Substitutions in a minibinder against a Streptomyces RloB family protein

Target, an RloB family protein from Streptomyces: MSRHGKPLGRRAQSKPPNKKILVFFEGEVTERLYINGLRRMLRGHPITIDPGNSNGEPLSLVNSAIKRAKEVRSGDAYDDVWCLFDVETPPHGSLKPALSLASKNKISCAVSNPCFELWLLLHATPHNRYMTTSDMIKIAEKKLPSYTGKSFKFEEFEPNIGKALERAIELEKKFDPGEQIQKKNPSTSMWKFIQMLQEGGGISFASQD

Starting binder: HPSPGDLAEIARLVPQLQEAVREVYRREREVRRRRTARSAARLEEARLYAEDLIKQIEALGMYPYDAMERGMQ

Co-folded model of the target and the binder:
């Protein structure tokens, strides 16, 4: 009763319904763990994340994403390309060039001011006060039970992604729409990345009470 | 608004922040060229020093982005 293969994985494998998303982030443990957690949640959904190597500053990260996106054949092109990076304190010297280059190459950026730990913190609690990078990390260590040494257990955050999304959207409302990203402390556009995953994956991260 | 003494202290701290931000940029370029444990540690040290100056200026009543912009120039 085995299905002999049509010779057709090639032509009629049914059309691939999946969106393929390239995501570049710093080589830090934290972002990698979070992205891998999302990849596990997306298994069985019509969207996949292909993670990319990081190199530790925004402009180099965007350049790497451009190079990787161009290396694929046109039939295998990514549907979206994302770079995830921090503003830092003081802001990265390459922040503005990185954003300009990403825009010119249709690369989306999820930017966290001052750092990605703001996004993690929003899973547990609202936060709207200005904060330096080092103080944001200290608060994350204090308030996030599994967060230590830049590592964490994704299971702590998984049930609260919808809350983090809502809190990040609400936080964005404090700033004028045209405000420069380095002045938007605190803010994170990770909520845009999550919304893209929800739409492309047919999945909801809505809060559960 | 800052007192006259607070304004004088801000004026003293801003050049120090400007140099601290230039040092952060130098260390960022070093890390971009070659990331090692040493170059990463030097960048982190430069950032913490700049953060301390930013906090002192903020405590004296200067808006955070103004202090960071001055230090970035």
């Amino acid at each position: 009763m085995s299905r002999h293969g049509k010779p057709l994985g090639r032509r009629a494998q049914s059309k691939p319904p999946n969106k393929k998303i390239l995501v570049f982030f710093e080589g830090e443990v934290t972002e990698r763990l979070y992205i891998n957690g999302l990849r596990r949640m997306l298994r069985g959904h019509p969207i996949t994340i292909d993670p990319g190597n990081s190199n530790g500053e925004p402009l180099s990260l965007v350049n790497s994403a451009i190079k990787r996106a161009k290396e694929v054949r046109s039939g295998d092109a990514y549907d979206d390309v994302w770079c995830l990076f921090d503003v830092e304190t003081p802001p990265h010297g390459s922040l503005k060039p990185a954003l300009s280059l990403a825009s010119k190459n249709k690369i989306s950026c999820a930017v966290s001011n001052p750092c990605f730990e703001l996004w993690l913190l929003l899973h547990a609690t609202p936060h709207n006060r200005y904060m330096t990078t080092s103080d944001m990390i200290k608060i994350a260590e204090k308030k996030l039970p599994s967060y230590t040494g830049k590592s964490f257990k994704f299971e702590e955050f998984e049930p609260n992604i919808g809350k983090a999304l809502e809190r990040a959207i609400e936080l964005e409302k404090k700033f004028d729409p045209g405000e420069q990203i380095q002045k938007k402390n605190p803010s994170t556009s990770m909520w845009k990345f999550i919304q893209m995953l929800q739409e492309g994956g047919g999945i909801s991260f809505a809060s559960q009470d | 608004h800052p007192s006259p003494g607070d304004l004088a202290e801000i004026a003293r701290l801003v050049p120090q922040l400007q140099e601290a931000v230039r040092e952060v940029y130098r260390r960022e370029r070093e890390v971009r060229r070659r990331r090692t444990a040493r170059s990463a540690a030097r960048l982190e040290e430069a950032r913490l020093y700049a953060e301390d100056l930013i906090k002192q200026i903020e405590a004296l009543g200067m808006y955070p982005y103004d202090a960071m912009e001055r230090g970035m120039q």

All structures and binding effects described here were predicted by computation, not measured.

(1) E51D with Y65F ranked worse than the starting design. On binder helix 2, Glu51 had packed against the target's Thr89, Thr132 and Ser134. The shorter Asp kept hydrogen bonds to Thr132 and Ser134 but lost the Ser134 backbone bond and packed only on Thr132. On helix 3, Phe65 met target Lys183 as Tyr had, so reduced reach at 51 seemed the likelier cost.

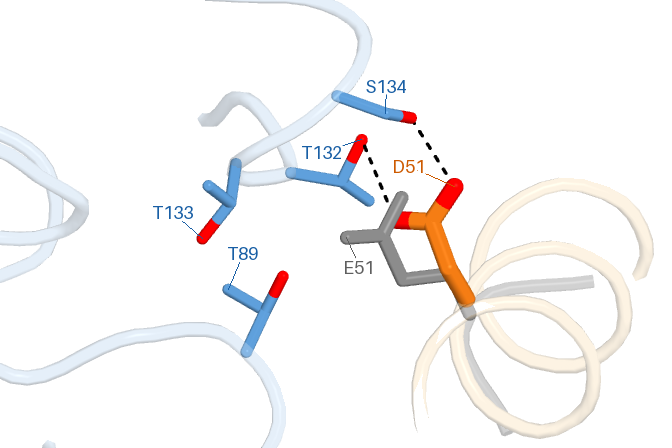
E51D beside target Thr89, Thr132, Thr133 and Ser134, with the old side chain gray, the new one orange and target residues blue. Here and below, any dashes link polar atoms that lie close in one sampled model; some don't hold up in repeat predictions, and the text doesn't count them.

(2) For E51R and M68P, the predicted effect was strongly negative, and no reliable pose emerged. Arg could not accept hydrogen bonds as Glu51 had, while proline removed Met68's contact with target Pro91 and may have distorted helix 3. Either could have been responsible.

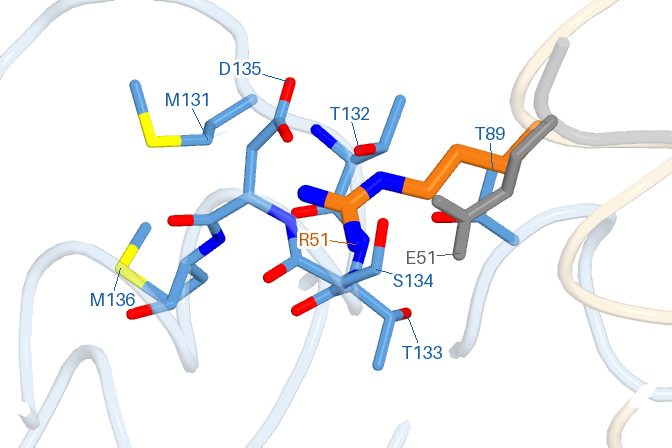
E51R laid onto the earlier pose, near target Thr89 and Met131 through Met136.

(3) The modelled interface deteriorated with E51H and Y65M. His51 packed broadly and hydrogen-bonded to the target's Ser134 and Thr89 backbone, but lost the bonds to Thr132 and the Ser134 backbone. Met65 touched target Gln182 instead of Lys183. Filling the space at 51 was perhaps no replacement for a carboxylate.

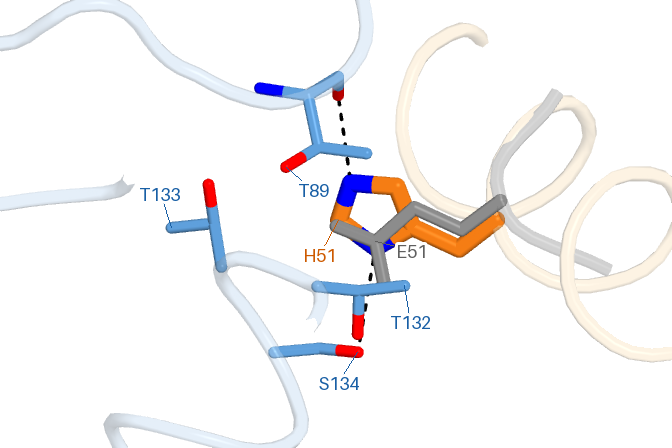
E51H with target Thr89, Thr132, Thr133 and Ser134.

(4) R32S plus M68R ranked much worse. Ser32, on helix 1, was too short and lacked the charge to preserve Arg32's salt bridge to target Glu57. Arg68 left target Pro91 and only grazed Tyr130. Binder Glu51 also traded its Thr132 hydrogen bond for others, suggesting the disturbance spread.

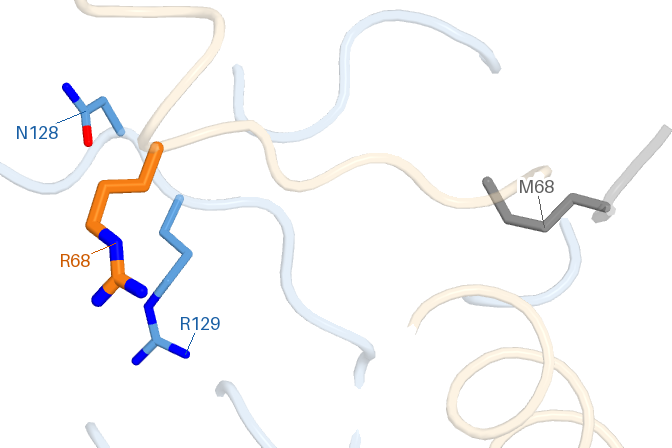
M68R near target Asn128 and Arg129, with the old binder laid onto the new pose.

(5) Predicted affinity was far lower with E28H and K55T, and the binder found no dependable placement. Glu28, on helix 1, had hydrogen-bonded to the target's His92 and Gly93 backbone. Lys55, on helix 2, had packed on target Thr132 and paired with Asp135. Two polar anchors may have gone at once.

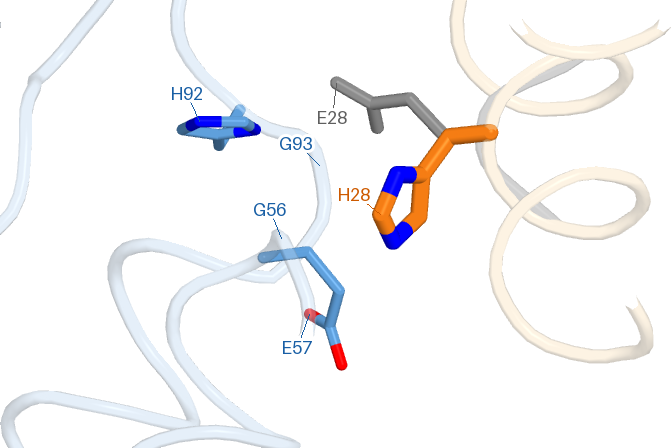
E28H laid onto the earlier pose, by target Gly56, Glu57, His92 and Gly93.

(6) E51K and E69Q had a strongly negative predicted effect, leaving the pose uncertain. Like Arg, Lys put a hydrogen-bond donor where Glu51 had offered acceptors. Neutral Gln69, on helix 3, could not retain Glu69's salt bridge to target Lys183.

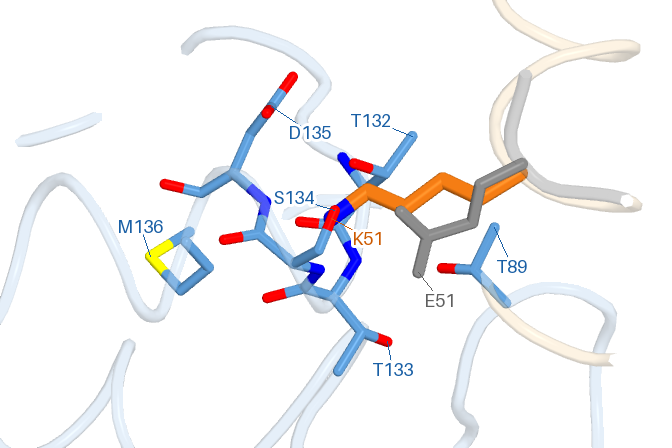
E51K laid onto the earlier pose, near target Thr89 and Thr132 through Met136.

(7) M68N with E69L ranked worse. Neither new side chain held a lasting contact, so helix 3 gave up both packing on target Pro91 and the Lys183 salt bridge. The loss was smaller than in variants 2 and 6, hinting that Arg or Lys at 51, or proline at 68, had done additional harm.

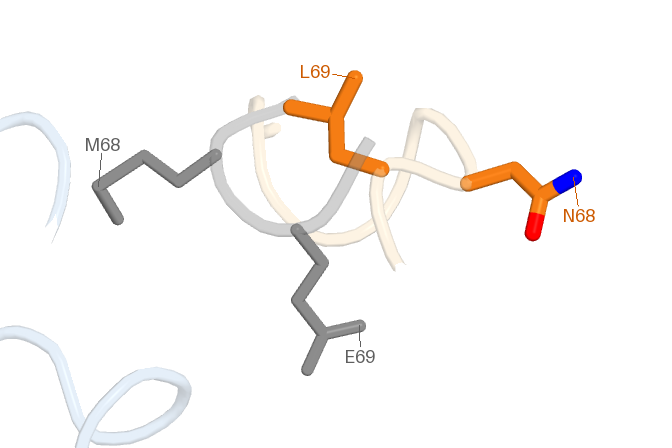
M68N and E69L, with the old binder laid onto the new pose and no target residue close enough to draw.

(8) With E28D and R47M, the modelled interface deteriorated sharply and no convincing pose remained. Arg47, on helix 2, had packed on target Glu88 and hydrogen-bonded to the backbone of Thr89 and Pro90, which a Met side chain could not do. Asp28 kept the charge but perhaps fell short of target His92.

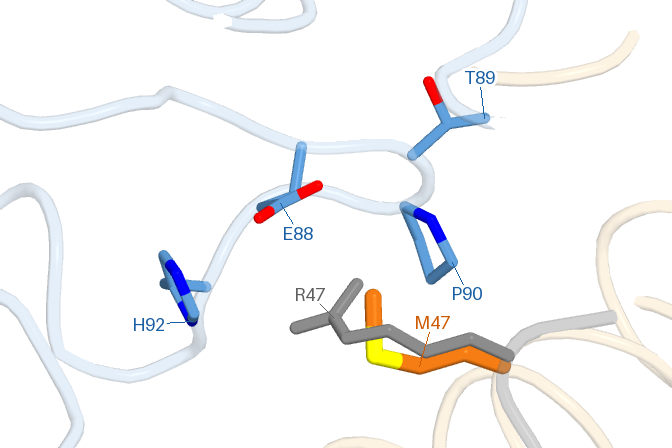
R47M with target Glu88, Thr89, Pro90 and His92.

(9) E28L combined with P64W ranked far worse, and the binder docked differently. Leu28 could not make Glu's hydrogen bonds and merely brushed target Glu88. At the start of helix 3, Pro64 had rested on target Tyr130, whereas bulky Trp lay against Pro90 and Pro91. That new packing apparently did not compensate.

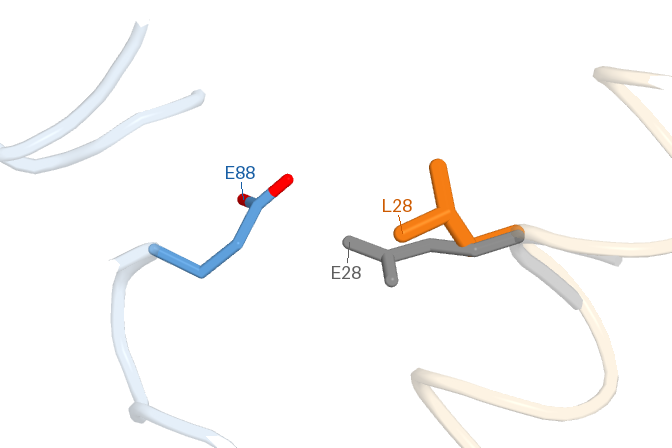
E28L near target Glu88, with the old binder laid onto the new pose.

(10) E28S and R47N gave much lower predicted affinity, with no trustworthy pose. Both replacements were polar but short, and probably could not reach the target loop from Glu88 to Gly93 as Glu28 and Arg47 had.

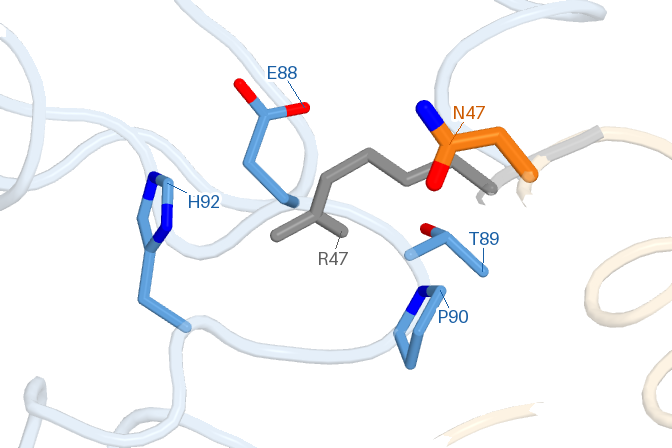
R47N with target Glu88, Thr89, Pro90 and His92.

(11) The predicted effect of R47H with E51S was strongly negative. His47 kept only the bond to the target's Thr89 backbone, and Ser51 contacted only Thr132. The salt bridge from binder Glu69 to target Lys183 also disappeared. Smaller side chains seemed able to hold only fragments of the original network.

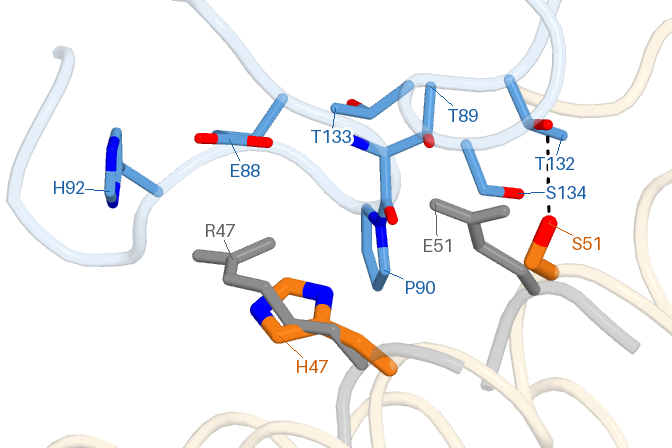
E51S and R47H with target Glu88 through Pro90, His92 and Thr132 through Ser134.

(12) K55N and P64F ranked much worse. Asn55 scarcely reached target Thr132 and Asp135, both of which Lys had engaged. Phe64 only skimmed target Pro91 and Tyr130, and binder Glu51 and Met68 lost some packing. As with Trp, a large ring may have fitted poorly in proline's place.

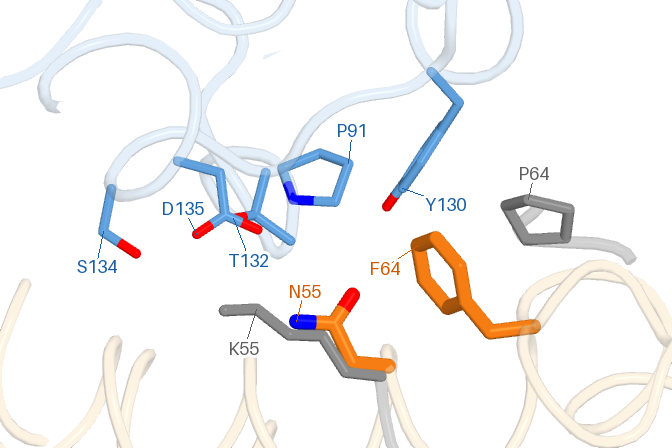
K55N and P64F with target Pro91, Tyr130, Thr132, Ser134 and Asp135.

(13) With K55H and E58R, the modelled interface improved, and this variant became the incumbent. His55 still packed on target Thr132 and replaced the Asp135 salt bridge with a hydrogen bond. On helix 2, Arg58 lay against target Tyr130 as Glu had. Binder Pro64 and Met68 lost packing, so the contacts did not clearly explain the gain.

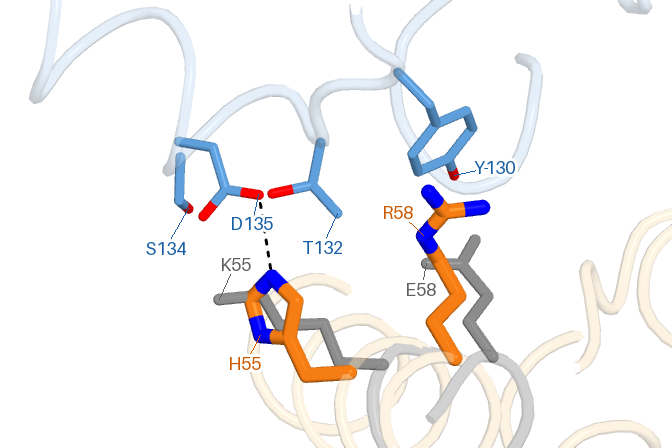
K55H and E58R with target Tyr130, Thr132, Ser134 and Asp135.

(14) I54S with the reversion H55K ranked worse than the incumbent. On helix 2, Ile54 had only lightly touched the target, while Ser hydrogen-bonded to its Tyr130. Lys55 restored the salt bridge to target Asp135, but binder Glu51 lost its Thr132 bond and binder Arg32 its packing on Glu57. This fitted a preference for His55, though Ser54 could equally have been the cause.

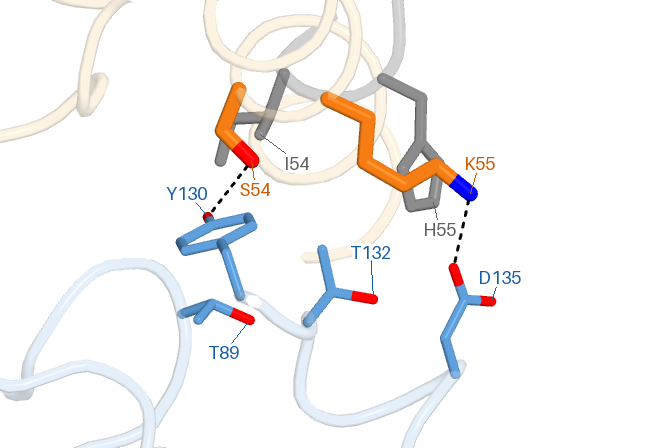
H55K and I54S with target Thr89, Tyr130, Thr132 and Asp135.

(15) Predicted affinity was higher with R58I and M72E, and both were carried forward alongside His55. Ile58 packed on target Tyr130, and binder Pro64 regained its contact with that ring. Met72, near the binder's C-terminus, had only grazed target Pro91 and His92, and Glu made no persistent contact. A compact hydrophobic side chain plausibly suited the aromatic ring, although its contribution was not isolated.

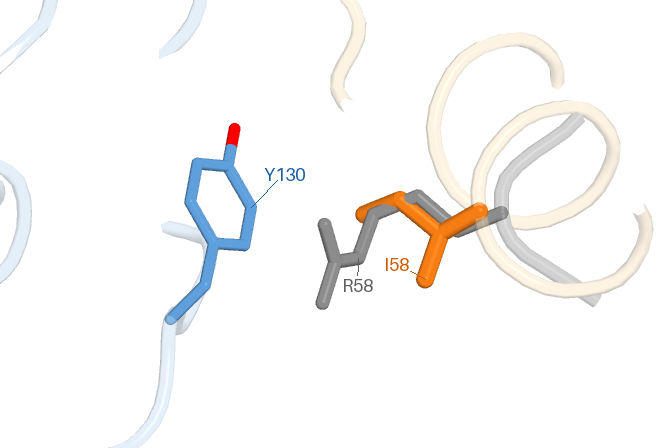
R58I against target Tyr130.

(16) Y25V and P64R ranked far worse than the incumbent and yielded no reliable pose. Tyr25, on helix 1, had lain against target Gly93, which the smaller Val probably could not reach. Arg64 replaced the compact proline on target Tyr130 with a long, charged chain.

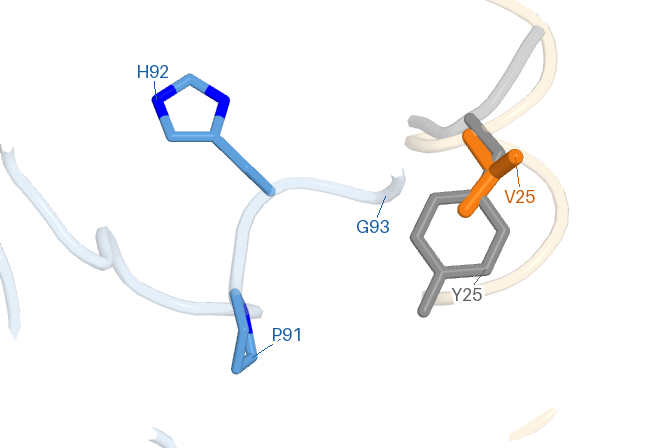
Y25V with target Pro91, His92 and Gly93.

The best design was variant 15, which differed from the start by K55H, E58I and M72E, ranked better than it and had a confidently predicted interface.

Final binder: HPSPGDLAEIARLVPQLQEAVREVYRREREVRRRRTARSAARLEEARLYAEDLIHQIIALGMYPYDAMERGEQ

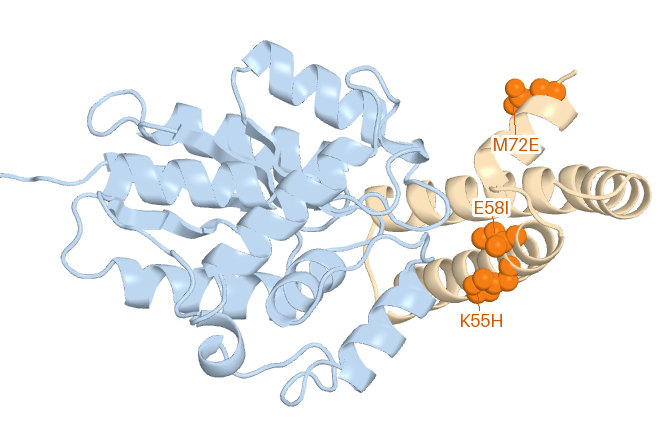
The final complex, with the target pale blue, the binder pale orange and side chains that differ from the start as orange spheres.

Since every variant paired two substitutions, the preferences at single positions remained inferences. Along the target's Glu88 to Gly93 loop, the predictions favored keeping small hydrophobic binder residues (Val21, Val24, Ala50) around Pro90, Tyr25 against Gly93, and the long polar Glu28 and Arg47 at His92 and Glu88. They also favored Glu51 for hydrogen bonding to target Thr132 and Ser134, despite the like charge of nearby Asp135, and His55 for bonding to Thr132 and Asp135.

Target Tyr130 was best served by nonpolar packing from binder Ile58 and Pro64, joined by Tyr63. At the edges, the favored design retained binder Arg32 opposite Glu57, and binder Tyr65 and Glu69 at Lys183, while positions 68 and 72 needed no steady contact. The predictions argued against shortening the side chains at 28, 32, 47 or 51, placing Arg or Lys at 51, using Thr or Asn at 55, and putting a large residue at 64.